# Minibinder variants against chemical-damaging agent resistance protein C

Target, chemical-damaging agent resistance protein C: MSINLSKGERINLSKEAPSLKNAGIGLGWDINVTDTGSAFDLDASIFMLGANGKIPNEKYFVFYNNSQSPDGSVKHEGDSRTGEGIGDDETIQVDLSKVDASVQEIVFVVTIHEAEQRKQNFGQVRNSFIRIYDNTTEKQIAKYELDEDASAETAIEFGKLYRKDGEWRFQAVGAGYKSGLQSFVDQYAA

Starting binder: QLLGGPSPEEVREKYRFTVEKLSNSTDSEATRLLLRYRVLMLDMDKEYRYQKEAGAKVVSDEYKELLEQAKEVNRQLEEVYRELAAQ

Folding the sequences together gives this model.
Amino acid sequence: MSINLSKGERINLSKEAPSLKNAGIGLGWDINVTDTGSAFDLDASIFMLGANGKIPNEKYFVFYNNSQSPDGSVKHEGDSRTGEGIGDDETIQVDLSKVDASVQEIVFVVTIHEAEQRKQNFGQVRNSFIRIYDNTTEKQIAKYELDEDASAETAIEFGKLYRKDGEWRFQAVGAGYKSGLQSFVDQYAA
Amino acid sequence: QLLGGPSPEEVREKYRFTVEKLSNSTDSEATRLLLRYRVLMLDMDKEYRYQKEAGAKVVSDEYKELLEQAKEVNRQLEEVYRELAAQ
């Protein structure tokens, strides 16, 4: 009963997965070796945003070296340097019931570390996806496969969770950027 | 451990007090600087690890540049801390 999402498409989780308690976010990709021969180092980052589109404080930027949000709702379970393997390359746990009331959106971004120096971009990355699943049952609720040409882009907002009318929704985003992690941090901090 | 500069762990320890005191602040400047610091430390962790894995004996010039940026950010964090503490 999994929903295949197109870019920009939204689902209401209260309607599509009414028993959902603890959500899992799976992020995946496949890579090819570049002409430079450098390994890819992709990182997933999570930004928990208030109504003003900004993080409440620096701890609401979640990634591998700050792997749990202050409210205990979001847990980053690791990163991948190469994007090898079957299934998810990185997983994030989201307990929707613990998300602080001031947080209105949870944004999932994947960036390529030192992409300009290494001459790497998402045009060299294949089969990228974001999926949301019920962590308790492991049943997939929805998946968005990024099939956009991202040959100039080094960071992508894969998707987001957001509140509307007291209900959580998930959106496939797929917005690409030519800048790295610091640019997202700058956007959401101020 | 590489020669010629502190490890990322040593840098974190040096600035731990100020960072911890500001970590829950809603002050916009503190938030901006703390996030800048966390990205710098991420970059320092990766550069340090990559150089060690490549067999380097001393910290790279890129690492030294990151370290100088981290020092400057922490100087600004200390200034913000003093300003907030005076309120």
């Amino acid at each position: 009963m999994s929903i295949n999402l197109s870019k920009g498409e939204r689902i209401n989780l209260s309607k599509e997965a009414p028993s959902l308690k603890n959500a899992g976010i799976g992020l995946g990709w496949d890579i090819n070796v570049t002409d430079t021969g450098s390994a890819f180092d992709l990182d997933a980052s999570i930004f928990m945003l208030g109504a003003n589109g900004k993080i409440p404080n620096e701890k609401y930027f979640v990634f591998y070296n700050n792997s749990q949000s202050p409210d205990g709702s979001v847990k980053h379970e690791g990163d991948s340097r190469t994007g090898e393997g079957i299934g998810d390359d990185e997983t994030i746990q989201v307990d929707l019931s613990k998300v602080d009331a001031s947080v209105q959106e949870i944004v999932f971004v994947v960036t390529i570390h030192e992409a300009e120096q290494r001459k790497q971009n998402f045009g060299q990355v294949r089969n990228s996806f974001i999926r949301i699943y019920d962590n308790t049952t492991e049943k997939q609720i929805a998946k968005y496969e990024l099939d956009e040409d991202a040959s100039a882009e080094t960071a992508i907002e894969f998707g987001k969770l957001y509140r509307k009318d007291g209900e959580w929704r998930f959106q496939a985003v797929g917005a690409g950027y030519k800048s790295g992690l610091q640019s997202f941090v700058d956007q959401y901090a101020a | 451990q590489l020669l010629g500069g502190p490890s990322p762990e040593e840098v974190r320890e040096k600035y731990r007090f100020t960072v911890e005191k500001l970590s829950n602040s809603t002050d916009s400047e503190a938030t901006r600087l703390l996030l800048r610091y966390r990205v710098l430390m991420l970059d320092m962790d990766k550069e340090y690890r990559y150089q060690k894995e490549a067999g380097a004996k001393v910290v790279s010039d890129e690492y030294k540049e990151l370290l100088e940026q981290a020092k400057e950010v922490n100087r600004q964090l200390e200034e913000v801390y003093r300003e907030l503490a005076a309120q």

All structures and binding outcomes here come from computed models of the complex, not from measurements.

Trial 1. In this model, Arg12Gln + Leu35Asn appears to leave the binder far worse at binding than the baseline, here the starting design. Binder Arg12 only grazes the target, whereas Leu35 in helix 2 rests against target Ile55, Glu58, Phe61, Val185 and Ala189. The variant cannot be placed reliably. A polar amide probably suits this largely hydrophobic patch poorly, though neither change is tested alone.

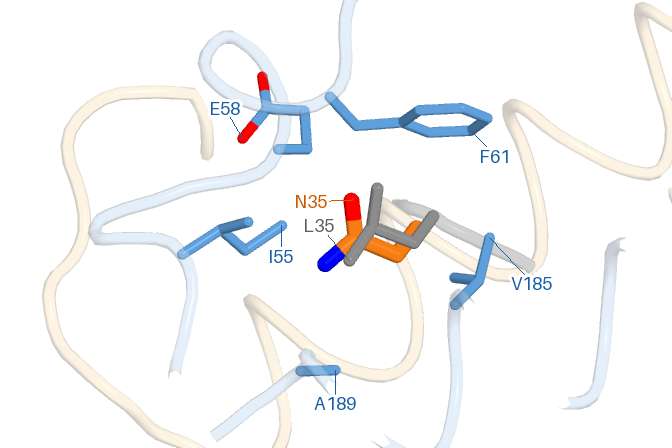
Leu35Asn, with the old side chain gray, the new one orange, and target Ile55, Glu58, Phe61, Val185 and Ala189 blue. Each close-up shows one of several predicted models, with close polar atoms joined by dashes; the text counts only contacts that most of the models share.

Trial 2. With Lys46His, the binder is predicted to hold the target more loosely. Binder Lys46 in helix 2 forms salt bridges with target Asp41 and Asp43. Histidine touches both and hydrogen-bonds to the latter, but it is mostly uncharged, and losing the bridges likely explains the decline.

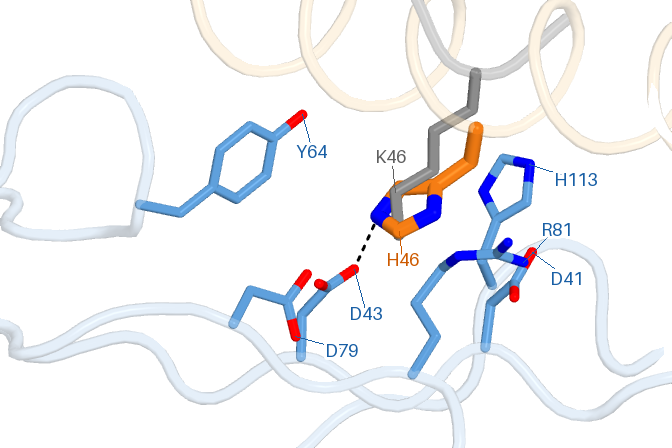
Lys46His beside target Asp41, Asp43, Tyr64 and His113.

Trial 3. Swap in Ser23Lys + Asn24Trp and modelled binding ends up weaker. Both original loop residues only skim the target near Asn57 and Lys59. The new lysine stays peripheral, while the tryptophan lies against target Lys59 and Pro70. Binder Arg38 trades contact with target Phe63 for a hydrogen bond to Asn65. These shifts do not clearly explain the loss.

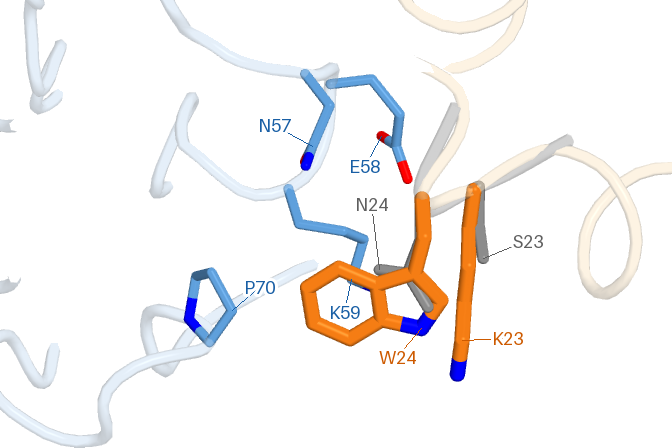
Ser23Lys + Asn24Trp near target Asn57, Glu58, Lys59 and Pro70.

Trial 4. The model suggests that Glu62Arg leaves affinity higher than before. Binder Glu62 in helix 3 sits close to another negative charge, target Glu114. Arginine turns that repulsion into a salt bridge, the likely source of the gain, and binder Asp45 also picks up a hydrogen bond to target Asn65. This variant becomes the baseline.

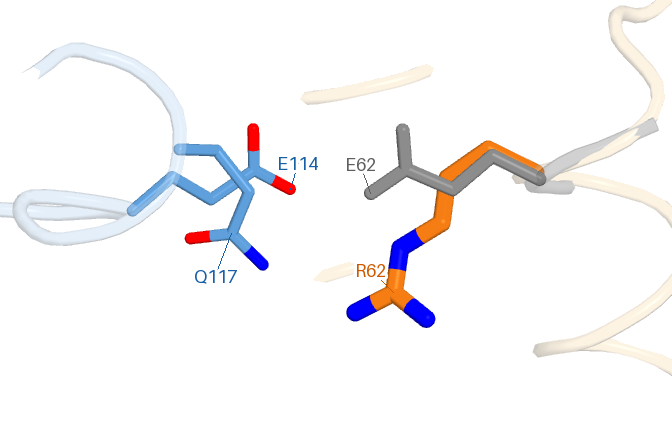
Glu62Arg with target Glu114 and Gln117.

Trial 5. Taken as a pair, Leu34Lys + Tyr50Thr appears to strongly disfavor computed binding. In baseline helix 2, Leu34 leans on target Glu58, while Tyr50 hydrogen-bonds to target Asp41 and Arg118 and contacts His113. No dependable complex emerges for the variant. Threonine is probably too short to replace the tyrosine, but either change could be responsible.

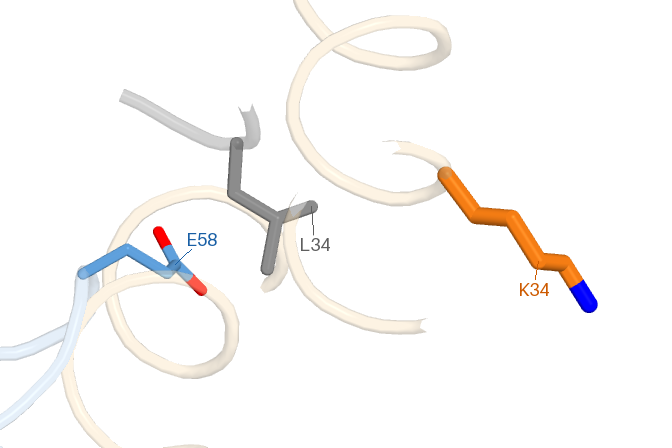
Leu34Lys overlaid on the baseline pose, beside target Glu58.

Trial 6. In this model, Val39Met appears to leave the binder no better or worse at binding. Binder Val39 in helix 2 nestles against target Leu181, Gln182 and Val185. Methionine loses Gln182 but keeps both hydrophobic partners, which may be enough. The baseline retains valine.

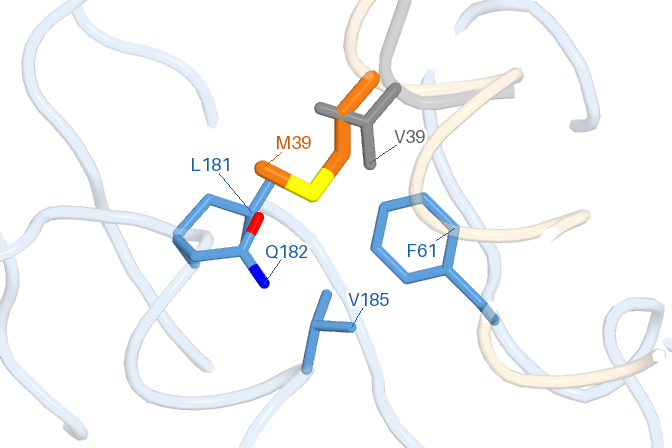
Val39Met among target Phe61, Leu181, Gln182 and Val185.

Trial 7. With Leu35Tyr + Val39Leu, the binder is expected to hold the target far more loosely. The two original side chains cover adjoining hydrophobic surfaces that share target Val185. Enlarging both may crowd the helix away from the target, although the variant's placement is too uncertain to show this.

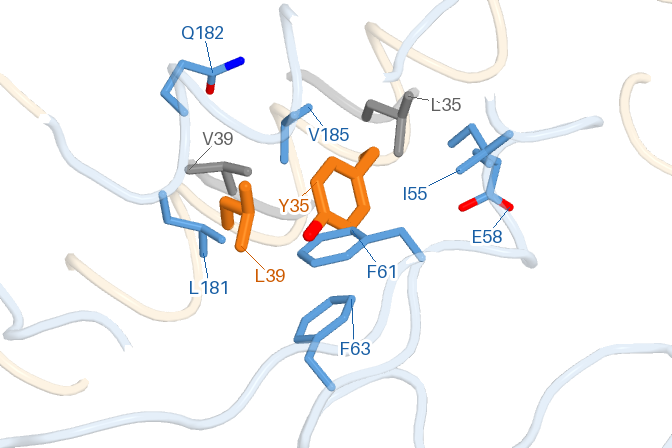
Leu35Tyr + Val39Leu overlaid on the baseline pose, with target Ile55, Phe61, Leu181 and Val185.

Trial 8. Swap in Leu35Ala + Glu47Lys and predicted binding ends up about level with the baseline. Alanine gives up most of the leucine's packing, while binder position 47 in helix 2 goes from repelling target Glu114 to forming a salt bridge with it. A loss and a gain may cancel, or both may be small. The pair is not carried forward.

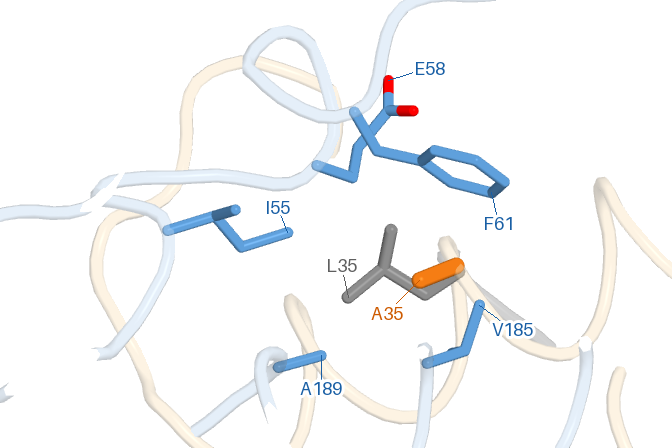
Leu35Ala with target Ile55, Glu58, Phe61, Val185 and Ala189.

Trial 9. The model suggests that Ser25Asp + Lys46Ala leaves affinity much lower than before. Binder loop residue 25, which had only brushed target Asn57, now puts a negative charge near target Glu58. Alanine removes the salt bridges to target Asp41 and Asp43, and binder Tyr50 loses its hydrogen bond to Asp41. Both changes plausibly contribute.

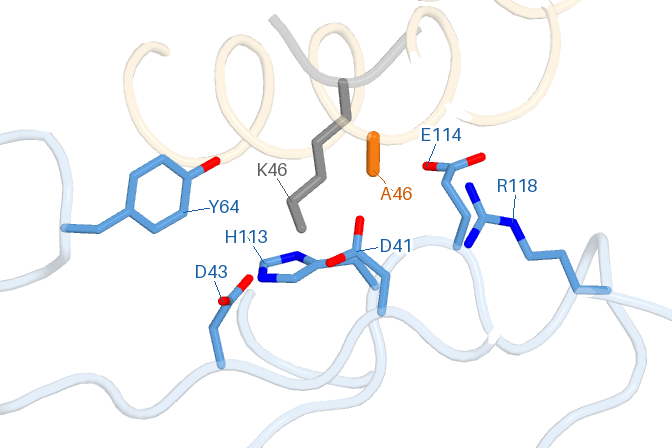
Lys46Ala near target Asp41, Asp43, His113 and Arg118.

Trial 10. Taken on its own, Val39Asn appears to disfavor modelled binding. Asparagine stays against target Leu181 but loses Gln182 and Val185. Since methionine is tolerated here, the cost probably comes from putting a polar group on a hydrophobic surface.

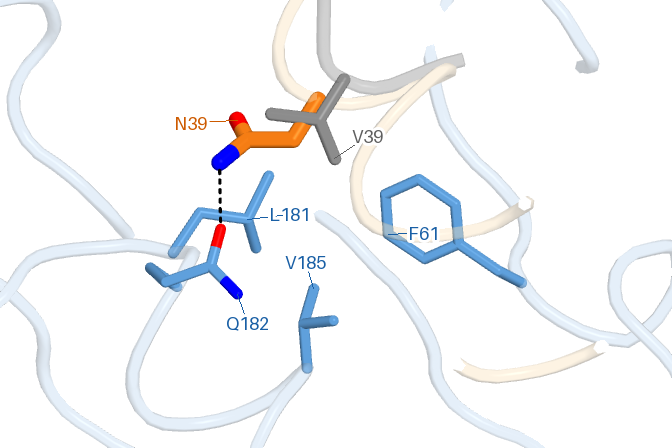
Val39Asn among target Phe61, Leu181, Gln182 and Val185.

Trial 11. In this model, Asp43Thr appears to leave binding about the same. Binder Asp43 in helix 2 scarcely reaches target His113. Threonine makes fuller contact, but the links from binder Asp45 to target Asn65 and from binder Arg49 to target Asp41 disappear, perhaps offsetting it. The baseline stands.

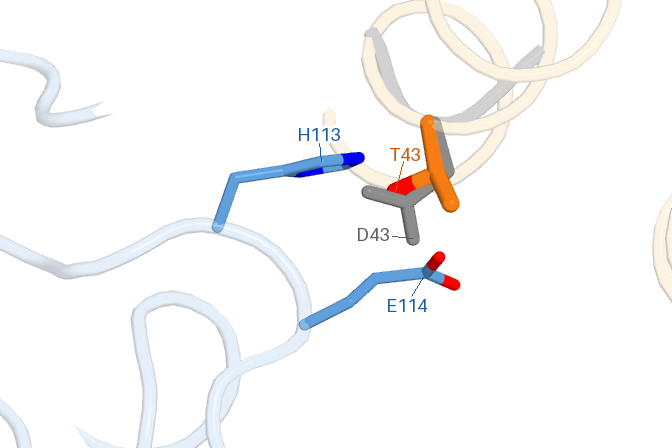
Binder Asp43Thr beside target His113 and Glu114.

Trial 12. With Ser23Asp + Lys46Asn, the binder is predicted to bind much more loosely. In the baseline, binder Ser23 touches target Lys59, and Lys46 bridges the two target aspartates. The variant has no trustworthy bound arrangement. Losing the positive charge at 46 would fit the earlier trials, though a cost from Asp23 cannot be excluded.

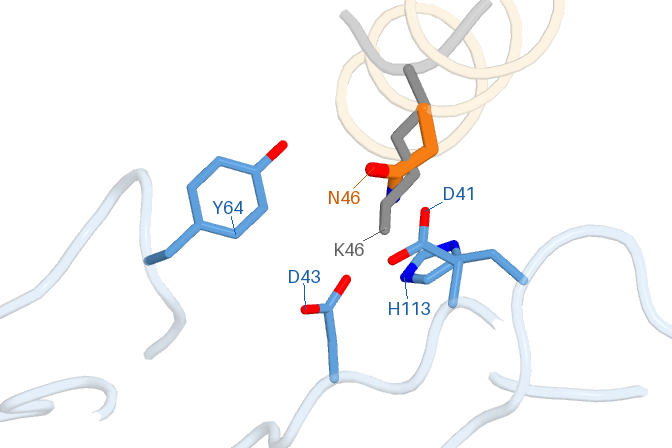
Lys46Asn overlaid on the baseline pose, with target Asp41, Asp43, Tyr64 and His113.

Trial 13. Swap in Leu42His + Asp43Ser and computed binding ends up much like that of the baseline, which stays in place. Binder Leu42 in helix 2 lies against target Phe63 and Tyr64. Histidine keeps both contacts and adds a hydrogen bond to target Asp43, perhaps just repaying the cost of burying a polar ring. Binder Ser43, like the aspartate it replaces, only grazes target His113.

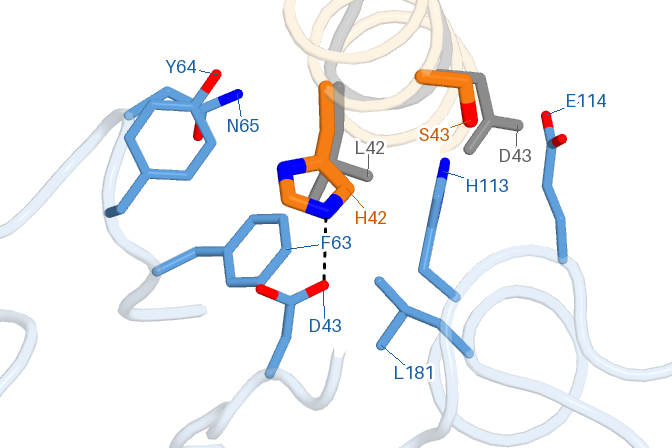
Binder Leu42His + Asp43Ser with target Asp43, Phe63, Tyr64 and His113.

Trial 14. The model suggests that Asp45Leu + Lys46Asp leaves affinity far lower than before. Leucine removes a hydrogen bond from helix 2 to target Asn65. Binder Asp46 pairs with target Arg118, but it forfeits both of the lysine's salt bridges and sits near the like charge of target Asp41. The charge reversal is probably the larger problem.

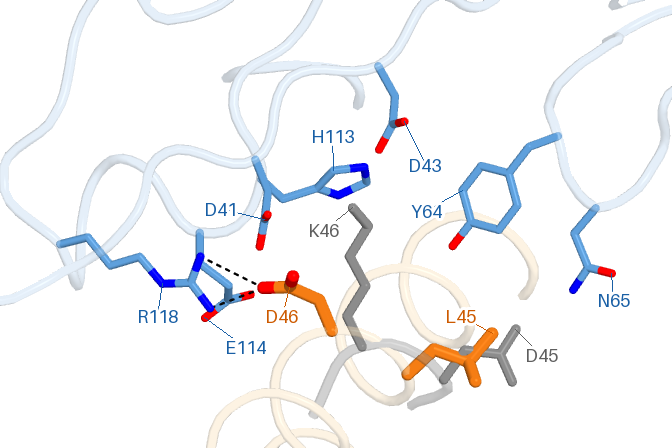
Asp45Leu + Lys46Asp near target Asp41, Asp43, Asn65 and Arg118.

Trial 15. Taken as a pair, Asn24Gly + Leu35Ala appears to strongly favor predicted binding, and the variant becomes the baseline. Binder Asn24 hardly meets target Asn57, whereas the new Gly24 backbone hydrogen-bonds to target Glu58, as does binder Ser23. Ala35 makes only light contact with the leucine's former patch, while binder Arg36 gains packing against target Gln182 and a salt bridge to Asp186. A more flexible loop and a smaller side chain may let the binder settle differently. Leu35Ala brings no net gain in trial 8, which points to the glycine or the combination, but Asn24Gly is never tested alone.

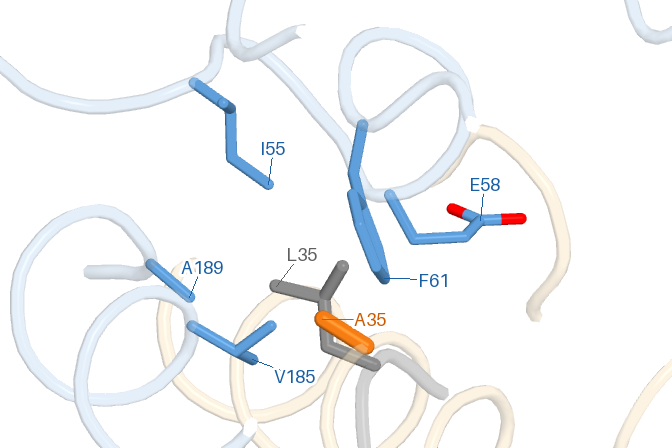
Leu35Ala beside target Ile55, Glu58, Phe61, Val185 and Ala189.

The best design overall carries Asn24Gly + Leu35Ala + Glu62Arg and is predicted to bind far better than the starting binder, with a confidently modelled interface.

Its sequence: QLLGGPSPEEVREKYRFTVEKLSGSTDSEATRLLARYRVLMLDMDKEYRYQKEAGAKVVSDRYKELLEQAKEVNRQLEEVYRELAAQ

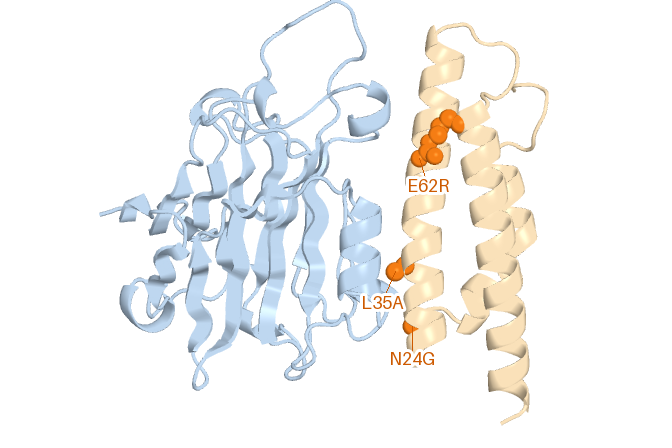
The final complex, with the target pale blue, the binder pale orange and side chains that differ from the start as orange spheres.

The predictions favor an interface carried by binder helix 2. The clearest preference is for lysine at 46, facing target Asp41 and Asp43, since every variant that replaces it fares worse. Position 39 suits a nonpolar side chain, valine or methionine, against target Leu181 and Val185. Position 42 accepts leucine or histidine against target Phe63 and Tyr64, and binder position 43 tolerates small polar residues. The best design also keeps Leu34 and Arg38 at target Glu58, and Tyr50 at target Asp41 and Arg118, though their individual contributions are untested.

Outside that helix, the models favor arginine at binder position 62 opposite target Glu114, and a loop glycine at 24 near target Glu58 when paired with alanine at 35. They disfavor asparagine at 39. On the less direct evidence of paired changes, they also argue against asparagine at 35, added bulk at both 35 and 39, tryptophan at 24, and acidic side chains next to target Asp41 or Glu58.